# Editing a nanobody against a Gordonia dehydratase

A single phenylalanine stands out in this site, on a strand beside a helix rich in nonpolar side chains. The target was a putative pterin-4-alpha-carbinolamine dehydratase from Gordonia, and the binder was a nanobody. All structures here were modeled, and every effect on binding is a prediction rather than a measurement.

Target sequence: MMGDGSSTAGWTATPGGLVARFRTRTMVRGLEFVTRVVAAAEAANHHPDIDFRYGSVVLTLITHDAGDEITELDHRLAREISTIASGLDLLS

Starting nanobody: QVKLQESGGGLVQPGESLTLSCAVSVRVSSNFILGWYRQAPGKQREMVASILSNGVAAYLDSVKGRFTVSRDNTKNTVKLQMNSLKPEDTAIYYCNALEFRSRRAYLYWGQGTQVTVSS

Here is the predicted structure of the unmutated complex.
């Protein structure tokens, strides 16, 4: 299955959701990023799956209430997370 | 819900030490990352130190070698030993916890404790 969807700032549509990997390089940057992502998710009342490792973070967005499909809620939060990542210089 | 309570702040002279302590109201297990943030007047809150359940710690560069974070999972506490304090360390220090549960993360903050290092 090729999950080639919207390419908002490093997000890839897959059968499992919108997926992005952020290379944080250090635990400090990783924790700062995840902390801001969780704050944004709480404000949006929509939450990613978070795979937190030192040096990288993988986020997956999907709308379970929509039958496990990618919805505008996922795209909207993905854009906000990309803005957070840009402010922390994580997109390059 | 998870509650965090800091103690140990105060006013000190440069070069002195303080120990901050934070009590966590629930059992802290392997799914918790505990740590300390600080916020100086006019600045955004910044991470100072964090510690994983296995004892691996991360530090802000400017505090490495001076500050040590530790946790006691039996007492559900996290501590920050702050040595060789400088005026630029003056801030409100917040205990925080990041709980990973069901592939999701939850963020908790303490009320903060003031640390003032006189110049």
């Amino acid at each position: 299955m090729m999950g080639d969807g919207s390419s908002t700032a490093g997000w890839t549509a897959t059968p499992g959701g919108l997926v992005a990997r952020f290379r944080t390089r250090t635990m400090v940057r990783g924790l700062e990023f995840v902390t801001r992502v969780v704050a944004a998710a709480e404000a949006a009342n929509h939450h990613p799956d978070i795979d937190f490792r030192y040096g990288s973070v993988v986020l997956t967005l999907i709308t379970h209430d929509a039958g496990d499909e990618i919805t505008e809620l996922d795209h909207r939060l993905a854009r906000e997370i990309s803005t957070i990542a840009s402010g922390l210089d994580l997109l390059s | 819900q998870v509650k965090l309570q800091e103690s140990g702040g105060g006013l000190v002279q440069p070069g002195e030490s303080l120990t901050l302590s934070c009590a966590v109201s629930v059992r802290v297990s392997s799914n918790f990352i505990l740590g300390w943030y600080r916020q100086a007047p006019g600045k955004q809150r910044e991470m100072v130190a964090s510690i994983l359940s296995n004892g691996v710690a991360a530090y802000l560069d400017s505090v490495k070698g001076r500050f040590t974070v530790s946790r006691d999972n039996t007492k559900n506490t996290v501590k920050l030993q702050m040595n060789s304090l400088k005026p630029e360390d003056t801030a409100i220090y917040y205990c925080n916890a990041l709980e990973f549960r069901s592939r999701r993360a939850y963020l908790y903050w303490g009320q903060g404790t003031q640390v003032t290092v006189s110049s």

Numbering runs sequentially along each chain, not by an antibody scheme. All edits were in the binder, and each variant was built on the current lead, meaning the best design so far.

## 1. I33V

Ile33 in CDR1 lay against target Leu31 and Phe52. Per the model, I33V probably enhanced recognition, and it was kept. Valine retained only target Leu31, while binder Ala58 gained target Val28. The shorter side chain may have let the binder settle closer.

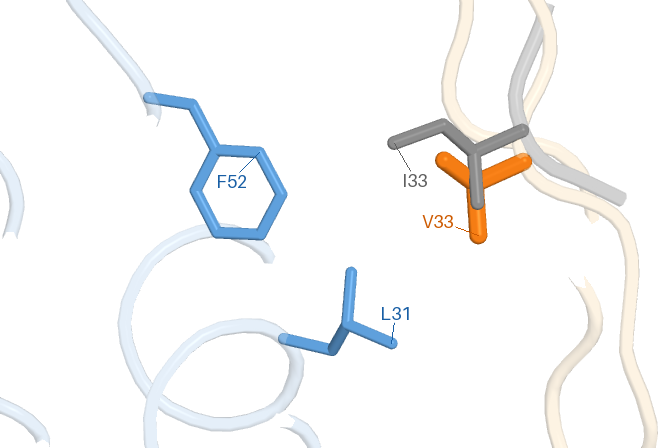
I33V beside target Leu31 and Phe52, with the old side chain gray, the new one orange and target residues blue. In every panel, a dashed line is a polar contact in that particular model; the discussion ignores those that don't recur across predictions.

## 2. R103I

Arg103 in CDR3 formed a salt bridge with target Asp49 and a backbone hydrogen bond with target Ile50. R103I yielded a binder predicted to grip less firmly than the current lead. Isoleucine preserved the backbone bond and still touched Asp49, so losing the charge pair was the likely cost in this pose.

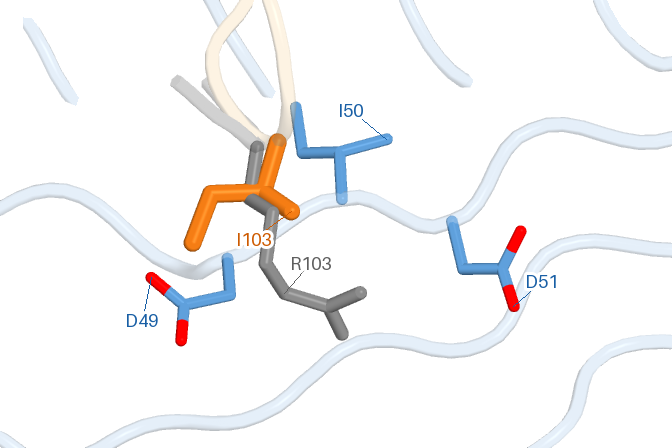
R103I with target Asp49, Ile50 and Asp51.

## 3. L107V

Leu107 in CDR3 rested on Thr35 and Val38 of the target helix. Our model suggested that L107V hindered recognition. Valine reached the same residues, so the contacts did not explain the loss.

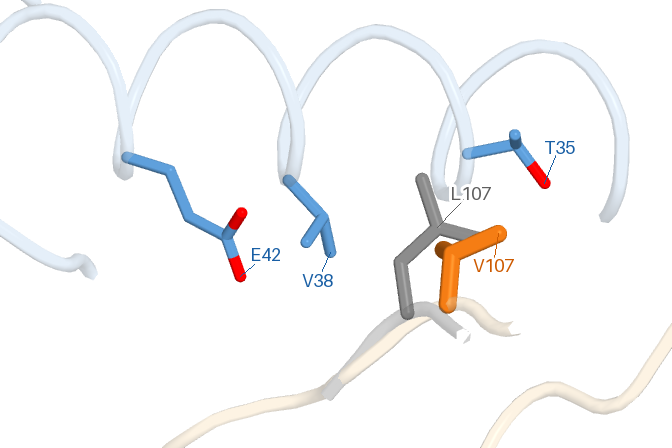
L107V with target Thr35, Val38 and Glu42.

## 4. V56I, L98I and L107V

Val56 in CDR2 had no consistent partner. In CDR3, Leu98 touched target Val34, and Leu107 touched target Thr35 and Val38. Predicted affinity following the three edits decreased.

The binder shifted, bringing Ile56 to target Val28 and both Ile98 and Val107 to target Val38. Binder Met47 lost target Leu31, and binder Ala58 lost target Val28. No single edit could be blamed from this variant.

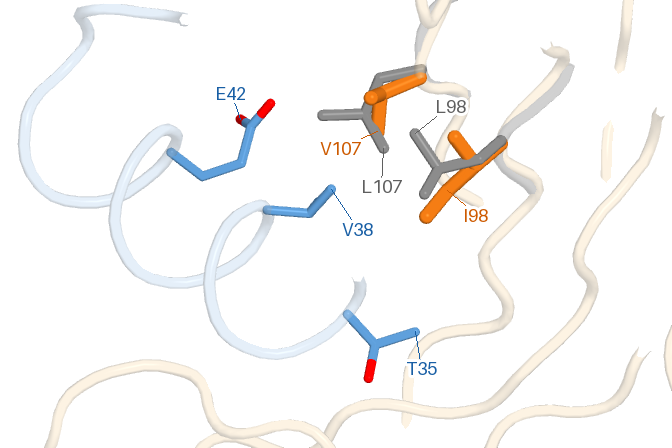
L107V and L98I with target Thr35, Val38 and Glu42, the old binder overlaid on the new pose.

## 5. L98I

This variant changed only Leu98, the neighbor of target Val34. Versus the current lead, L98I was predicted to bind worse. Isoleucine moved to target Val38, and binder Met47 and Ala58 lost the same contacts as in variant 4. Branching nearer the backbone seemed to favor a shifted pose that did not pay off with the rest of CDR3 unchanged.

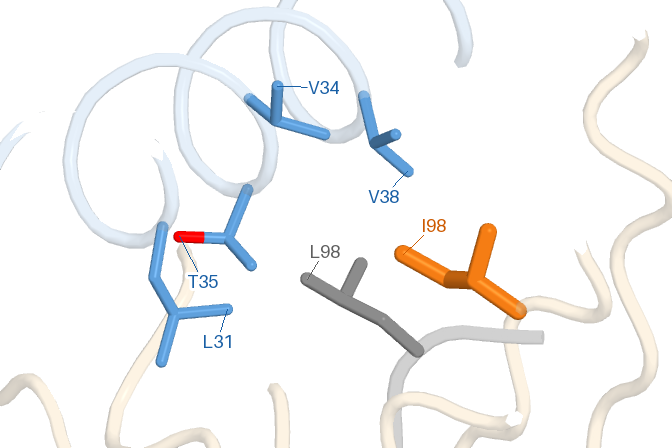
L98I with target Leu31, Val34, Thr35 and Val38.

## 6. Y106D

Tyr106 in CDR3 only grazed target Val38. Per the model, Y106D probably impaired recognition severely. Aspartate found no lasting partner, the binder moved, and its Arg103 lost the salt bridge to target Asp49. The tyrosine may have supported the loop's shape, and a negative charge may have suited this acidic site poorly.

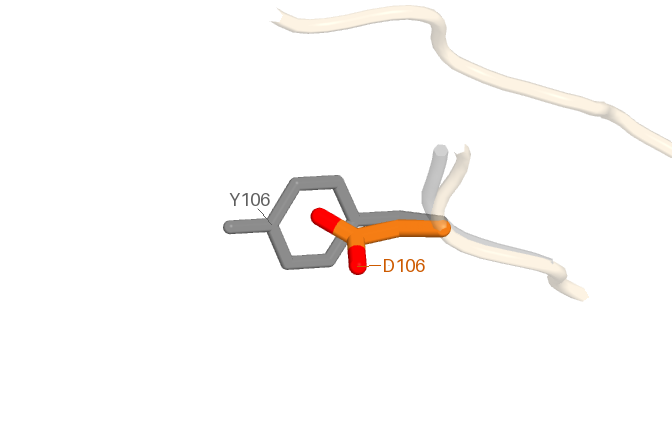
Y106D, with the old binder overlaid on the new pose and no target residue near enough to draw.

## 7. Y106K

The same tyrosine, at the fringe of target Val38, became lysine. Y106K yielded a binder expected to grip less firmly than the current lead. Lysine merely brushed target Glu42, and binder Tyr37 lost its hydrogen bond to target Thr35. Both charges had fared worse, consistent with a structural role for the ring.

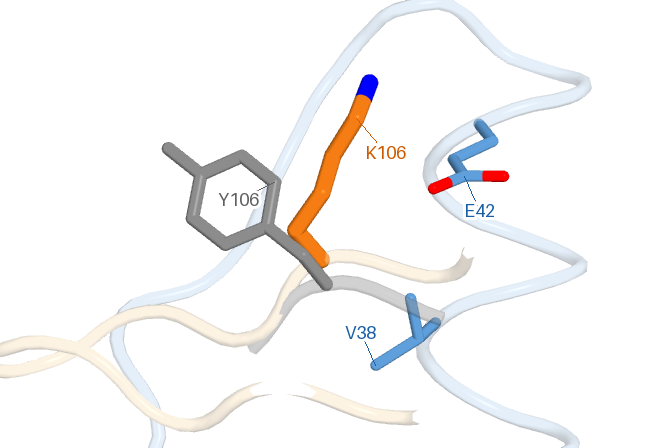
Y106K with target Val38 and Glu42.

## 8. F100Y

Phe100 in CDR3 nestled against target Val34 and Phe52. Our model suggested that F100Y greatly hindered recognition. The variant could not be placed reliably on the target. Plausibly, the added hydroxyl had neither room nor a hydrogen-bond partner in this nonpolar patch.

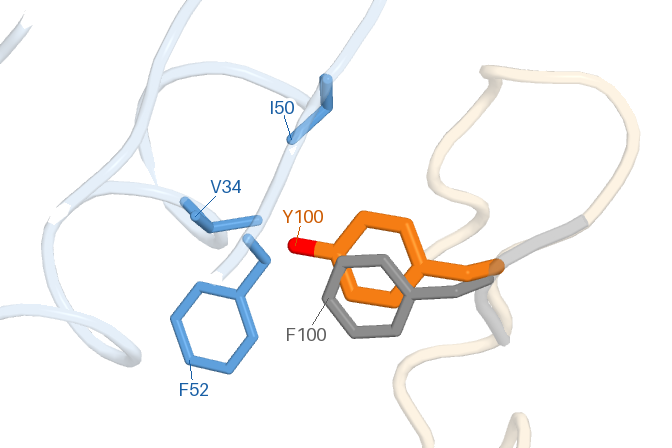
F100Y overlaid on the earlier pose, with target Val34, Ile50 and Phe52.

## 9. L98I, A105I and L107V

Within CDR3, Leu98 touched target Val34, Leu107 touched target Thr35 and Val38, and Ala105 skimmed target Val34, Val38 and Ile50. Predicted affinity following these edits increased, and all three entered the current lead.

In a shifted pose, Ile98 met target Val38, Ile105 met target Ile50, and Val107 met target Val38 and Glu42. Binder Ser50 and Leu52 gained target Leu31. L98I and L107V had each scored as losses alone, so the larger residue at 105 may have complemented them. A105I was never tested separately, leaving the credit with the combination.

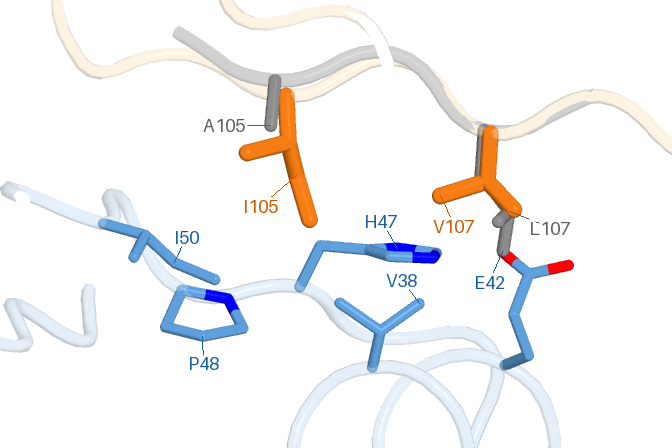
L107V and A105I with target Val38, Glu42, His47, Pro48 and Ile50, the old binder overlaid on the new pose.

## 10. A58Y

Ala58 in CDR2 now sat against target Leu31 and Glu32. Versus the current lead, A58Y was predicted to bind far worse. Tyrosine reached target Glu32 and Arg36, but the binder was displaced and its Tyr37 lost a hydrogen bond to the backbone of target Thr35. The ring was probably too bulky.

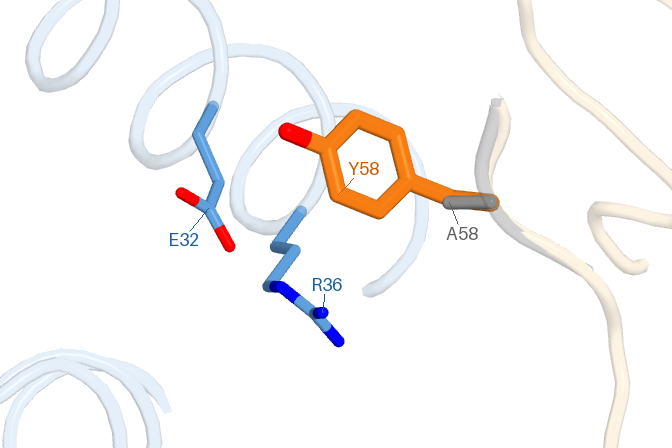
A58Y with target Glu32 and Arg36, the old binder overlaid on the new pose.

## 11. A58S

The same alanine, beside target Leu31 and Glu32, became serine. Per the model, A58S probably impaired recognition sharply. The pose moved again, serine scarcely reached target Arg36, and binder Ser50 and Leu52 left target Leu31. Bulk alone could not explain both replacements, so the position seemed to need a side chain both small and nonpolar.

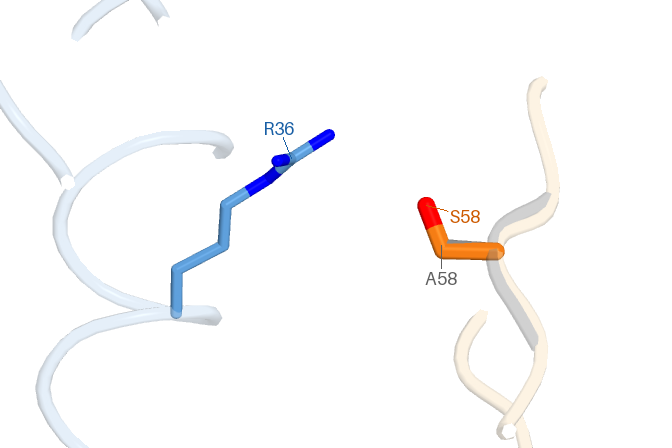
A58S with target Arg36, the old binder overlaid on the new pose.

## 12. R104N

Arg104 in CDR3 made only glancing contact with target Asp49 and His64. R104N yielded a binder predicted to grip less firmly than the current lead. Asparagine stayed marginally in touch with Asp49, but presumably lacked arginine's attraction to the carboxylate.

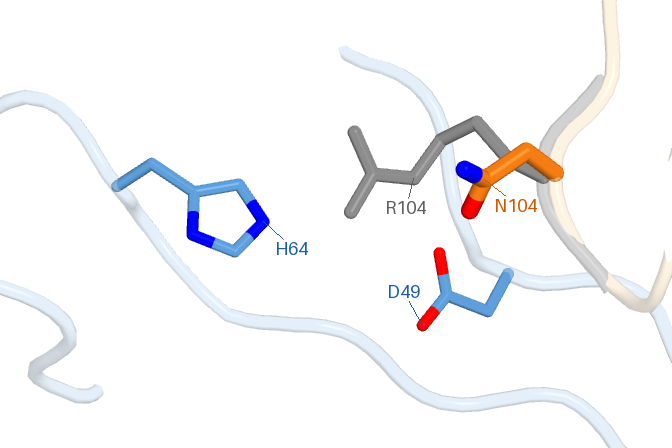
R104N with target Asp49 and His64.

## 13. I98R, F100L and S102F

In CDR3, Ile98 contacted target Val38, Phe100 contacted target Ile50 and Phe52, and Ser102 had no regular partner. Our model suggested that these edits strongly hindered recognition. No dependable arrangement of the complex emerged. Burying a charge or losing the ring at 100 could have been responsible, but the effects were inseparable.

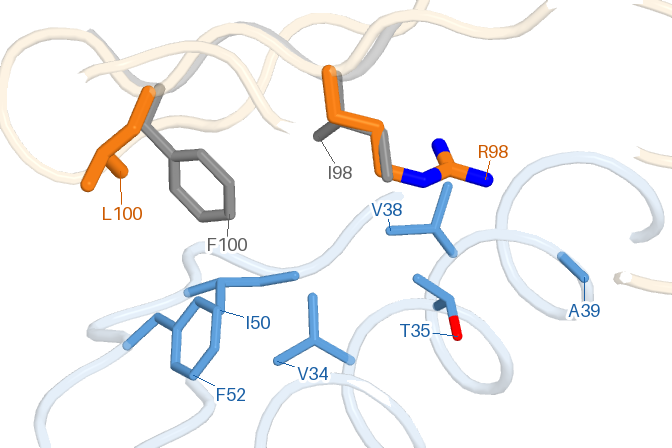
F100L and I98R overlaid on the earlier pose, with target Val34, Thr35, Val38, Ala39, Ile50 and Phe52.

## 14. Y59E

Tyr59 in CDR2 lightly touched target Glu32. Predicted affinity following Y59E was about maintained, and the current lead stood. Glutamate made no persistent contact, suggesting that this position lay outside the working interface.

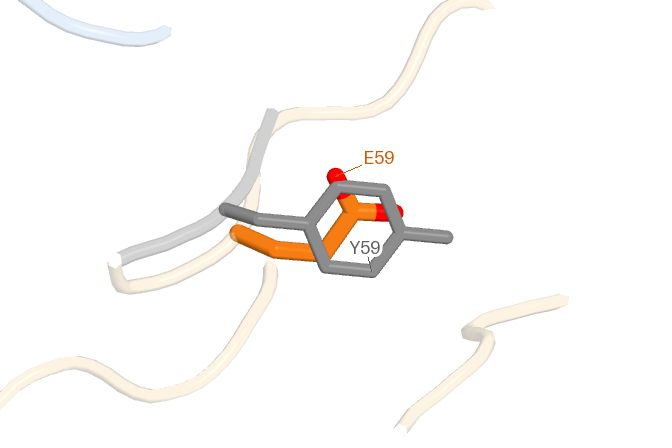
Y59E, with no target residue near enough to draw.

## 15. I51A, L52N and V56F

In CDR2, Ile51 grazed target Leu31, Leu52 covered target Met27 and Leu31, and Val56 covered target Met27 and Val28. Versus the current lead, this variant was predicted to bind far worse. Its position on the target was uncertain. Together, the changes in size and polarity probably spoiled the fit to this greasy end of the helix.

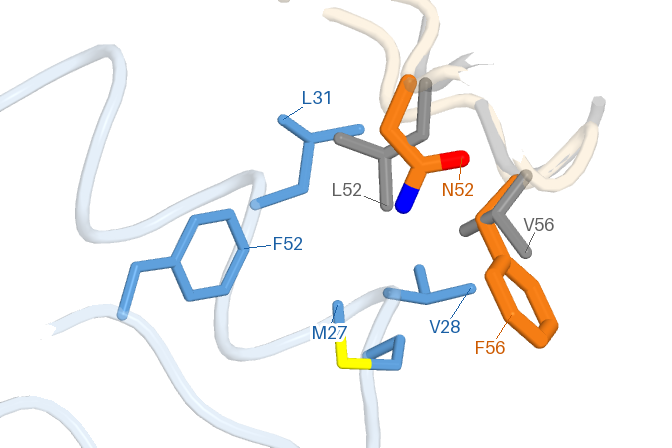
L52N and V56F overlaid on the earlier pose, with target Met27, Val28, Leu31 and Phe52.

## 16. R103I

Arg103 now lay along target Ile50 and Asp51, with its backbone bond to Ile50 but no salt bridge. Per the model, R103I probably enhanced recognition, and it was carried forward. Isoleucine retained those contacts and added target Asp49. Unlike in variant 2, there was no charge pair to lose, and a branched side chain well suited to strands may have steadied the backbone pairing.

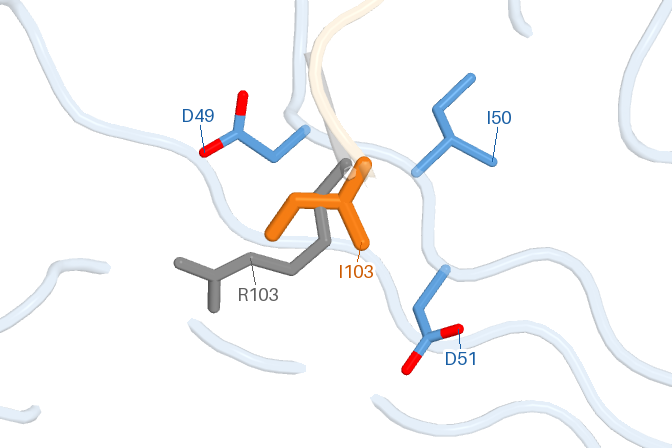
R103I with target Asp49, Ile50 and Asp51.

## 17. V56I

Val56 in CDR2 leaned on target Met27 and Val28. V56I yielded a binder expected to grip about as firmly as the current lead, and it was not adopted. Isoleucine kept both partners, and binder Leu52 picked up target Met27. The extra carbon seemed to be tolerated without benefit.

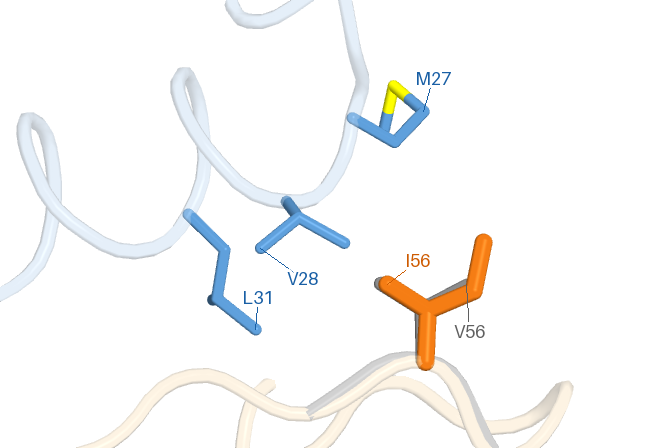
V56I with target Met27, Val28 and Leu31.

## What the predictions favor

The best design was variant 16, carrying I33V, L98I, R103I, A105I and L107V. It had a confidently modeled interface and was predicted to bind far better than the starting nanobody.

Final nanobody: QVKLQESGGGLVQPGESLTLSCAVSVRVSSNFVLGWYRQAPGKQREMVASILSNGVAAYLDSVKGRFTVSRDNTKNTVKLQMNSLKPEDTAIYYCNAIEFRSIRIYVYWGQGTQVTVSS

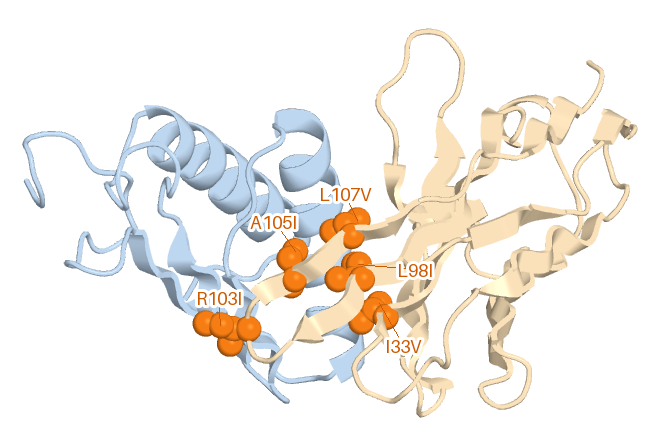
The final complex, with the target pale blue, the binder pale orange and side chains changed from the start as orange spheres.

Along the target helix, the predictions favored compact nonpolar side chains. Binder Val33, Leu52, Val56 and Ala58 covered the end bearing target Met27, Val28 and Leu31. Binder Ile98 and Val107 met target Val38, but were favored only in the combination that included Ile105.

At the target strand, they favored binder Phe100 against Ile50 and Phe52, and binder Ile105 against Ile50. Position 103 paired with the strand backbone, preferring arginine while it bridged to target Asp49 and isoleucine once it did not. In the final model, binder Arg104 supplied that salt bridge. Framework residues added hydrogen bonds from Tyr37 to the backbone of target Thr35 and from Trp109 to target Glu42, plus a salt bridge from Lys64 to target Glu32.

The changes to avoid in the binder, according to the predictions, were a hydroxyl on the ring at 100, bulk or polarity at 58, loss of arginine at 104, and a charged replacement for Tyr106, despite how little that residue touched the target.